# Changing a nanobody against phosphoglycerate kinase

The target is phosphoglycerate kinase from Stenotrophomonas.

Target sequence: MGLDMFAGKTRKDVVDNTAVPIMEWRKHPDLHGYMQALYASRSGCKDPMKFNKKPLFLSRQDLEDLRQAVLSGQLPKTEGHFFGESLPEEQHFDLIFIDGACRLIDQGWNVFYDSWW

Starting nanobody, numbered sequentially along the chain: QVQLVESVGGLVQPGDSLRLSCAASGPYADRYFMAWFRQVPGKEREFVSHISPRGRTNYADSVEGRFTISRDSAKRTVYLQMNTLAPEDTAAYYCAAAVIILLDSTEPEGYASWGQGTLVTVSS

Modelled complex:
């Protein structure tokens, strides 16, 4: 129990049973907090509980912005019930995700982040 | 990158069970999607099973209900329990790993690291 995080790809503009999982994270709350803030800015919904189980599609620009935040150590310090703590090693995996997601977008896929908590 | 070593396979009779293991060494082994593939000489590698870092599993239709993939993060090992083996299961079995799956999880080209393979023979 706790923060479950994953990313997926789809050819569609919605997430349904044809979406394909591509990556998982385990208890990386600072990445989750970044994604929640992006979702909130885009949807106008400030309630973090409304982000649970809501896919967030990421554009190429969103991924480049995320890359800069990761490289500069600017992911928000984020807490939550059973979220755990982000470890320094997560930067390596965040960059793998960003590179892979950009490649998928260049190939015509849509990439999304989702979480269960 | 992660290095993968499969257990010794074996020669078994139809209906027997066999458990394969794949030891993963290197940093962050628990972050990898792990998979088993198999190959009959002269044919392409065939997807068998896949397990995510969080334990989410998927199986080829031909093995679902008979084979079980699992992982033990403390031992950095992935297992394939093969029950009710048939001659059609005779193949070289390969362990594979990736941090991110950019292709379909059933496609061998999506996996970055591979074991050397181990032979399982089910006599007819």
């Amino acid at each position: 129990m706790g923060l479950d995080m994953f990313a997926g790809k789809t050819r569609k503009d919605v997430v349904d049973n044809t979406a394909v999982p591509i990556m998982e994270w385990r208890k990386h709350p600072d990445l989750h907090g970044y994604m929640q803030a992006l979702y909130a800015s885009r949807s106008g919904c400030k309630d973090p509980m409304k982000f649970n189980k809501k896919p967030l599609f990421l554009s190429r620009q969103d991924l480049e912005d995320l890359r800069q935040a990761v490289l500069s150590g600017q992911l928000p310090k984020t807490e939550g019930h059973f979220f755990g703590e982000s470890l320094p090693e997560e930067q390596h995996f965040d960059l793998i995700f960003i590179d892979g997601a950009c490649r998928l977008i260049d190939q015509g896929w849509n990439v999304f982040y989702d979480s269960w908590w | 990158q992660v290095q993968l070593v499969e257990s010794v396979g074996g020669l078994v009779q139809p209906g027997d069970s066999l458990r394969l293991s794949c030891a993963a060494s290197g940093p962050y082994a628990d972050r990898y999607f792990m998979a088993w593939f198999r190959q009959v000489p002269g044919k392409e590698r065939e997807f068998v099973s896949h397990i995510s870092p969080r334990g989410r599993t998927n199986y080829a239709d031909s093995v679902e209900g008979r084979f079980t993939i699992s992982r033990d993060s403390a031992k950095r090992t992935v297992y394939l329990q093969m029950n009710t083996l048939a001659p059609e299961d005779t193949a070289a079995y390969y362990c594979a790993a990736a941090v991110i799956i950019l292709l379909d999880s059933t496609e061998p080209e999506g996996y970055a690291s591979w074991g050397q393979g181990t032979l399982v023979t089910v006599s007819s």

All structures and binding effects described here are computed, not measured.

## 1. Arg54 in CDR2

Q: What happens when the binder's arginine 54 changes to lysine?

A: Predicted binding is about the same, so the starting design remains the parent sequence. Both residues rest against target Asp4 and Glu24 and hydrogen-bond to Glu24 through their backbone. Lysine adds a hydrogen bond to the backbone of target Trp25, with no evident benefit.

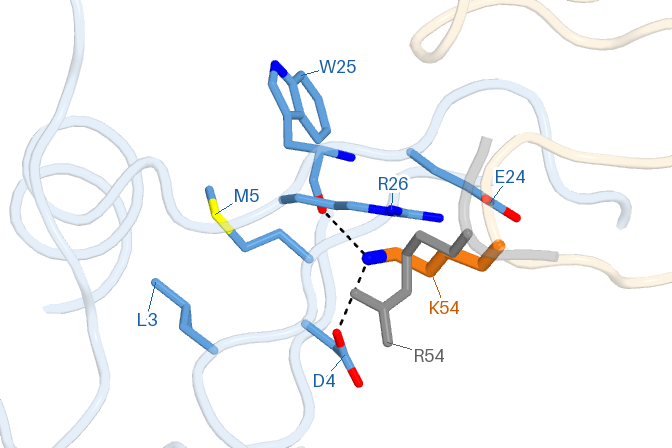
Arginine 54 to lysine near target Asp4, Glu24 and Trp25, with the old side chain gray, the new one orange and target residues blue. Only one of the repeated predictions is pictured each time, with dashes for its possible hydrogen bonds; only those that persist from model to model count as bonds in the text.

## 2. Leucine at position 54

Q: What about changing arginine 54 to leucine?

A: Predicted binding is improved, and this variant becomes the parent sequence. Leucine keeps the contacts with target Asp4 and Glu24 and adds one with Arg26, although binder Ile100 loses touch with target Phe97. A neutral side chain may sit more comfortably beside the positive Arg26 than arginine or lysine does.

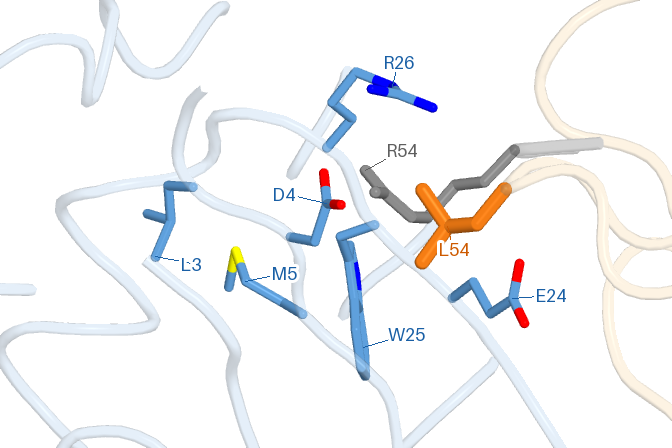
Arginine 54 to leucine, with target Asp4, Glu24 and Arg26.

## 3. Positions 28 and 101

Q: How does the binder respond to changing tyrosine 28 to histidine in CDR1 and isoleucine 101 to leucine in CDR3?

A: The pair is expected to help, and both changes are carried forward. His28 lies against target Glu89 and Phe93, as tyrosine does, and Leu101 preserves the backbone-to-backbone hydrogen bond with target Ile22. These contacts do not explain the gain, and neither change can be credited alone.

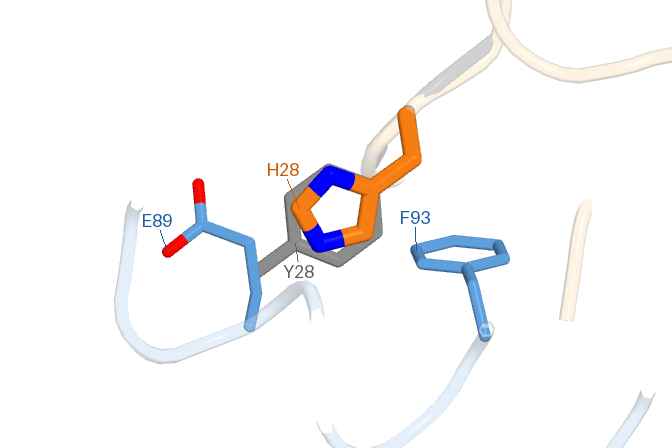
Tyrosine 28 to histidine beside target Glu89 and Phe93.

## 4. Gly55 in CDR2

Q: Does changing glycine 55 to leucine make a difference?

A: Predicted binding is essentially unchanged, and glycine stays. Neither residue makes lasting contact with the target, even though neighboring Leu54 of the binder does.

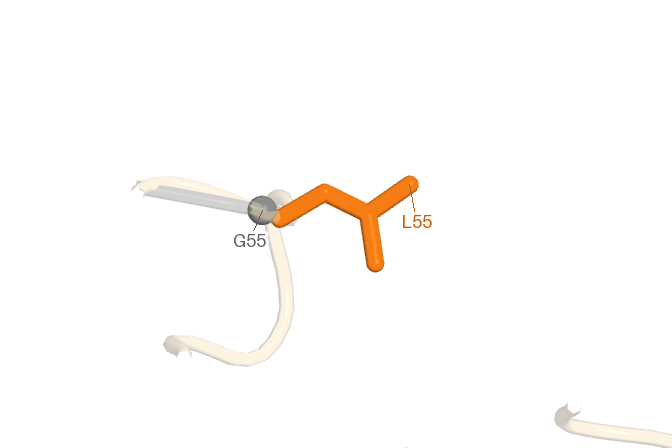
Glycine 55 to leucine, with no target residue close enough to draw.

## 5. Ser52 in CDR2

Q: What follows from changing serine 52 to glutamine?

A: Predicted binding is greatly reduced, so the parent sequence keeps serine. Ser52 hydrogen-bonds to target Glu24, whereas glutamine gives up that bond and leans on target Pro21. Glu24 also loses its contact with binder Phe33 and its salt bridge with binder Arg56, and binder Leu54 parts from target Arg26.

New contacts from binder Arg31 and Phe33 do not compensate. The longer side chain probably cannot place its polar group where serine does, and so disturbs the arrangement around Glu24.

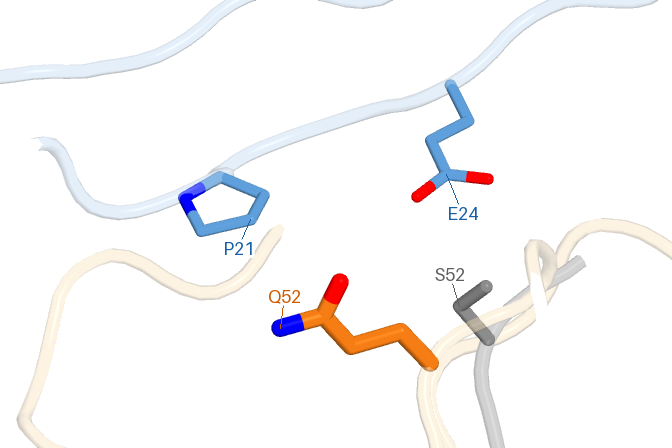
Serine 52 to glutamine, with target Pro21 and Glu24.

## 6. Leu102 in CDR3

Q: How does changing leucine 102 to tyrosine play out?

A: It is expected to hurt, and leucine is retained. Tyrosine keeps the backbone hydrogen bond to target Lys9 and the contacts with Gly100 and Leu104 on a target helix, and it also reaches Arg103. The contacts alone do not explain the loss, though a bulky, polar-tipped ring may fit this surface less well.

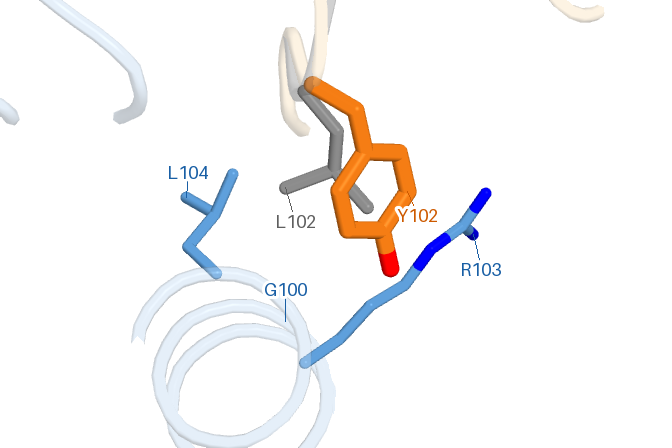
Leucine 102 to tyrosine against target Gly100, Arg103 and Leu104.

## 7. Asp104 in CDR3

Q: What is the effect of changing the binder's aspartate 104 to glycine?

A: Predicted binding is improved, making this the new parent sequence. Aspartate has no stable partner on the target, and glycine only grazes target Val20. With so little direct contact, the benefit may come from removing a side chain and letting the loop adopt a more suitable backbone shape.

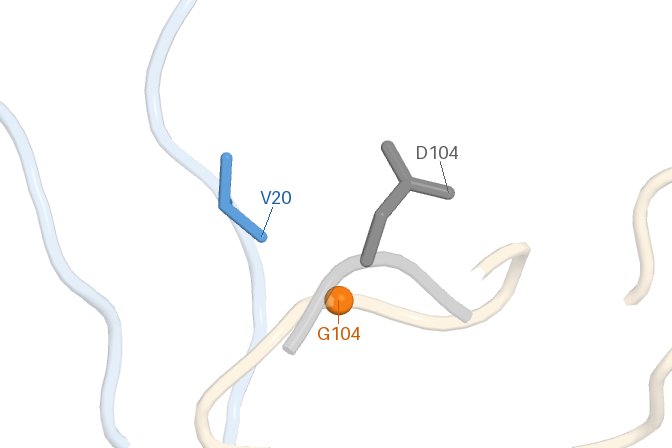
Aspartate 104 to glycine near target Val20.

## 8. Phe33 in CDR1

Q: What does changing phenylalanine 33 to leucine do?

A: This change is expected to hurt badly and is dropped. The phenylalanine ring lies across Ile22, Met23 and Glu24 on a target strand, while leucine holds no consistent contact.

The binder shifts, and its Pro53, Val99 and Ile100 lose their respective contacts with target Glu24, Phe93 and Ile96, although CDR3 picks up others along the strand. Hydrophobicity alone seems insufficient here, and the broad, flat ring may help position all the loops.

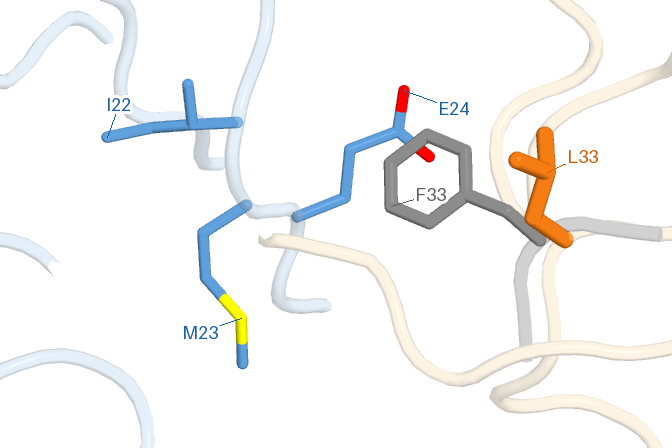
Phenylalanine 33 to leucine, with target Ile22, Met23 and Glu24.

## 9. Arg56 in CDR2

Q: How does the variant changing arginine 56 to tyrosine fare?

A: Predicted binding stays about level, so the parent sequence stands. Arg56 forms a salt bridge with target Glu24 in the starting design, but by now it only brushes Glu24 and Phe6. Tyrosine settles against target Trp116 instead, apparently an even trade.

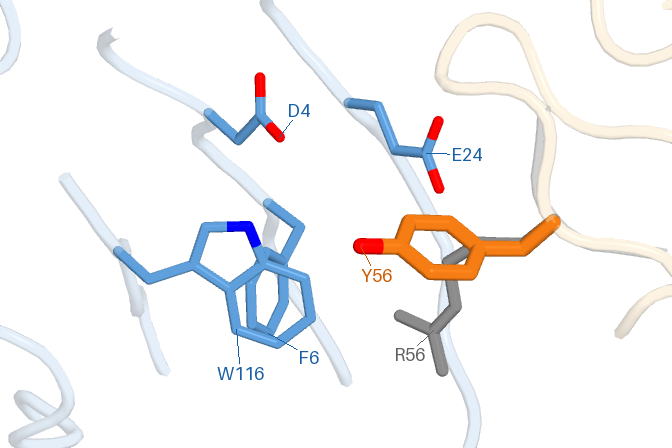
Arginine 56 to tyrosine among target Phe6, Glu24 and Trp116.

## 10. Arginine at position 33

Q: And if the change is phenylalanine 33 to arginine?

A: Predicted binding is sharply reduced, and phenylalanine stays. Arginine merely skims target Pro21 and Glu24, in place of the ring's close fit along the strand. Binder Pro53 again loses target Glu24, while binder Val99 gains target Met23. A flexible, charged chain appears to be a poor substitute for the ring, despite its length.

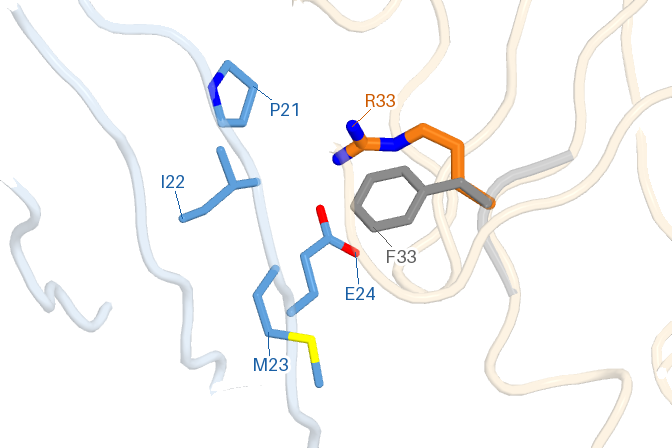
Phenylalanine 33 to arginine beside target Pro21 through Glu24.

## 11. Ile100 in CDR3

Q: What comes of changing isoleucine 100 to alanine?

A: Predicted binding is reduced, so the change is not kept. Isoleucine spans Ile22 and Met23 on the target strand and Ile96 on the helix. Alanine scarcely reaches them, and a contact gained between binder Val99 and target Met23 does not make up the difference. This hydrophobic patch probably needs more than a methyl group to cover it.

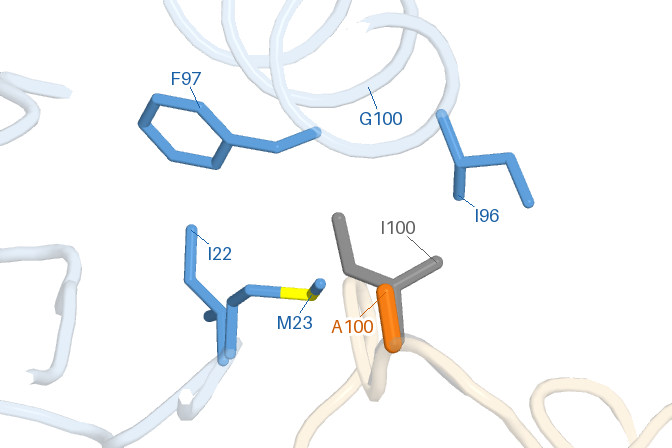
Isoleucine 100 to alanine, with target Ile22, Met23 and Ile96.

## 12. Positions 33 and 102

Q: What happens on changing both phenylalanine 33 to valine and leucine 102 to glutamate?

A: Together they are expected to hurt severely, and neither is adopted. Val33 has no persistent target contact. Glu102 only glances off target Ile22, losing the backbone hydrogen bond to Lys9 and the packing against Gly100 and Leu104. Binder Pro53 and Val99 also lose contacts, while binder Leu101 and Leu103 gain some along the target strand.

Losing the ring and placing a charge at a nonpolar patch could both contribute, but this variant cannot separate them.

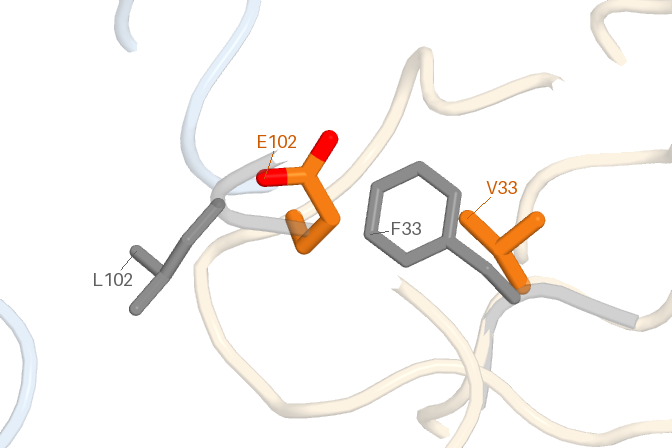
Phenylalanine 33 to valine and leucine 102 to glutamate, with the old binder laid onto the new pose and no target residue near enough to draw.

## 13. Positions 52 and 100

Q: What about serine 52 to tyrosine together with isoleucine 100 to tyrosine?

A: Predicted binding is far weaker, and the parent sequence is kept. There, Ser52 bonds to target Glu24 and Ile100 nestles against target Ile22, Met23 and Ile96. The variant cannot be placed reliably on the target, so its contacts are unknown. Crowding by either large ring is plausible but unconfirmed.

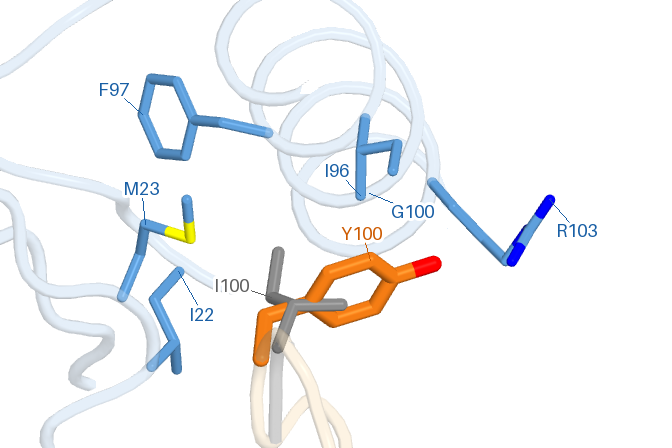
Isoleucine 100 to tyrosine, with target Ile22, Met23, Ile96 and Phe97.

## 14. Returning to Gly55

Q: With Gly104 now in the binder, what does changing glycine 55 to leucine do?

A: Once more, predicted binding is about unchanged, and glycine remains. Neither residue engages the target steadily, so the added hydrophobic surface seems to go unused.

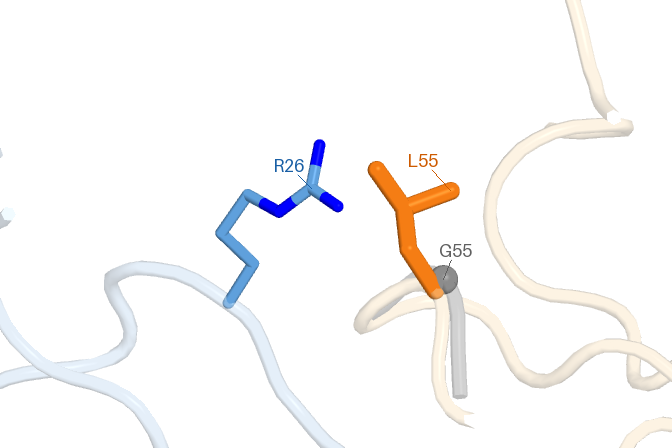
Glycine 55 to leucine, with target Arg26.

## 15. Isoleucine at position 104

Q: What results from changing the binder's glycine 104 to isoleucine?

A: The change is expected to hurt and is set aside. Both residues make only faint contact with target Val20, which leaves the difference unexplained. Since glycine outperforms both a charged and a hydrophobic residue, its small size or backbone freedom may be what matters.

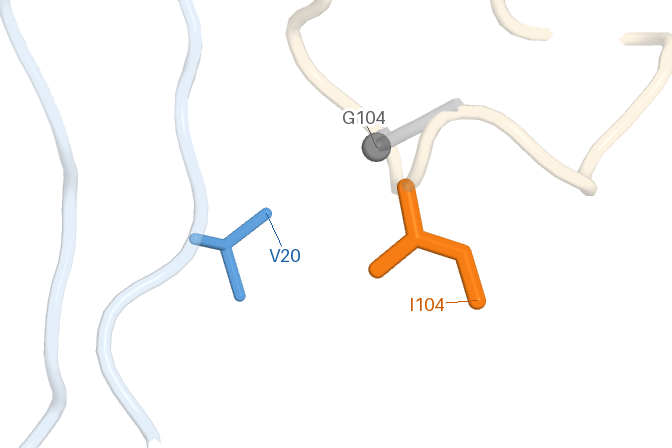
Glycine 104 to isoleucine near target Val20.

## The resulting design

The best design carries tyrosine 28 to histidine, arginine 54 to leucine, isoleucine 101 to leucine and aspartate 104 to glycine. Its predicted binding is greatly improved over the start, and its interface is modelled with confidence.

Final sequence: QVQLVESVGGLVQPGDSLRLSCAASGPHADRYFMAWFRQVPGKEREFVSHISPLGRTNYADSVEGRFTISRDSAKRTVYLQMNTLAPEDTAAYYCAAAVILLLGSTEPEGYASWGQGTLVTVSS

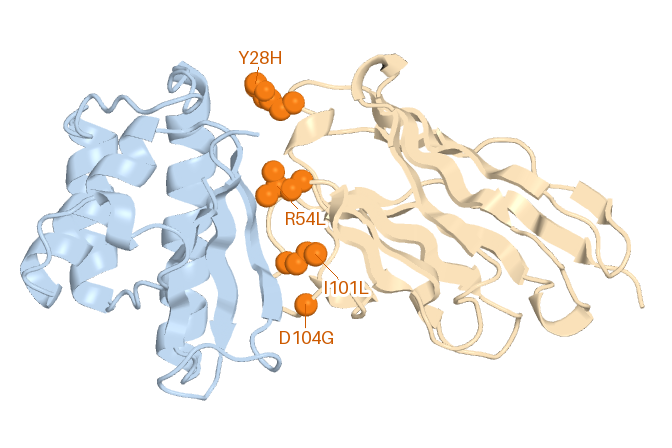
The final complex, with the target pale blue, the binder pale orange and side chains that differ from the start as orange spheres.

## What this target wants

The predictions favor a binder that covers the target strand from Ile22 to Glu24 and the helical surface from Glu89 to Leu104. On the strand, they favor phenylalanine at binder position 33 and a small hydrogen-bonding serine at 52, with Pro53 and a neutral leucine at 54 also gathered around target Glu24.

In CDR3, they favor sizeable aliphatic side chains: Ile100 bridging strand and helix, and Leu102 against target Gly100 and Leu104. The backbones of binder residues 101 and 102 bond to target Ile22 and Lys9, and glycine is the preferred residue of those tried at binder position 104. Binder His28, Arg31 and Val99 surround target Phe93, and Arg31 forms a salt bridge with target Glu90, though none of them is tested alone.

The changes tried at binder positions 55 and 56 matter little. The predictions argue against replacing the ring at 33, lengthening the side chain at 52, trimming 100 to alanine, putting tyrosine at 102, or using aspartate or isoleucine at 104.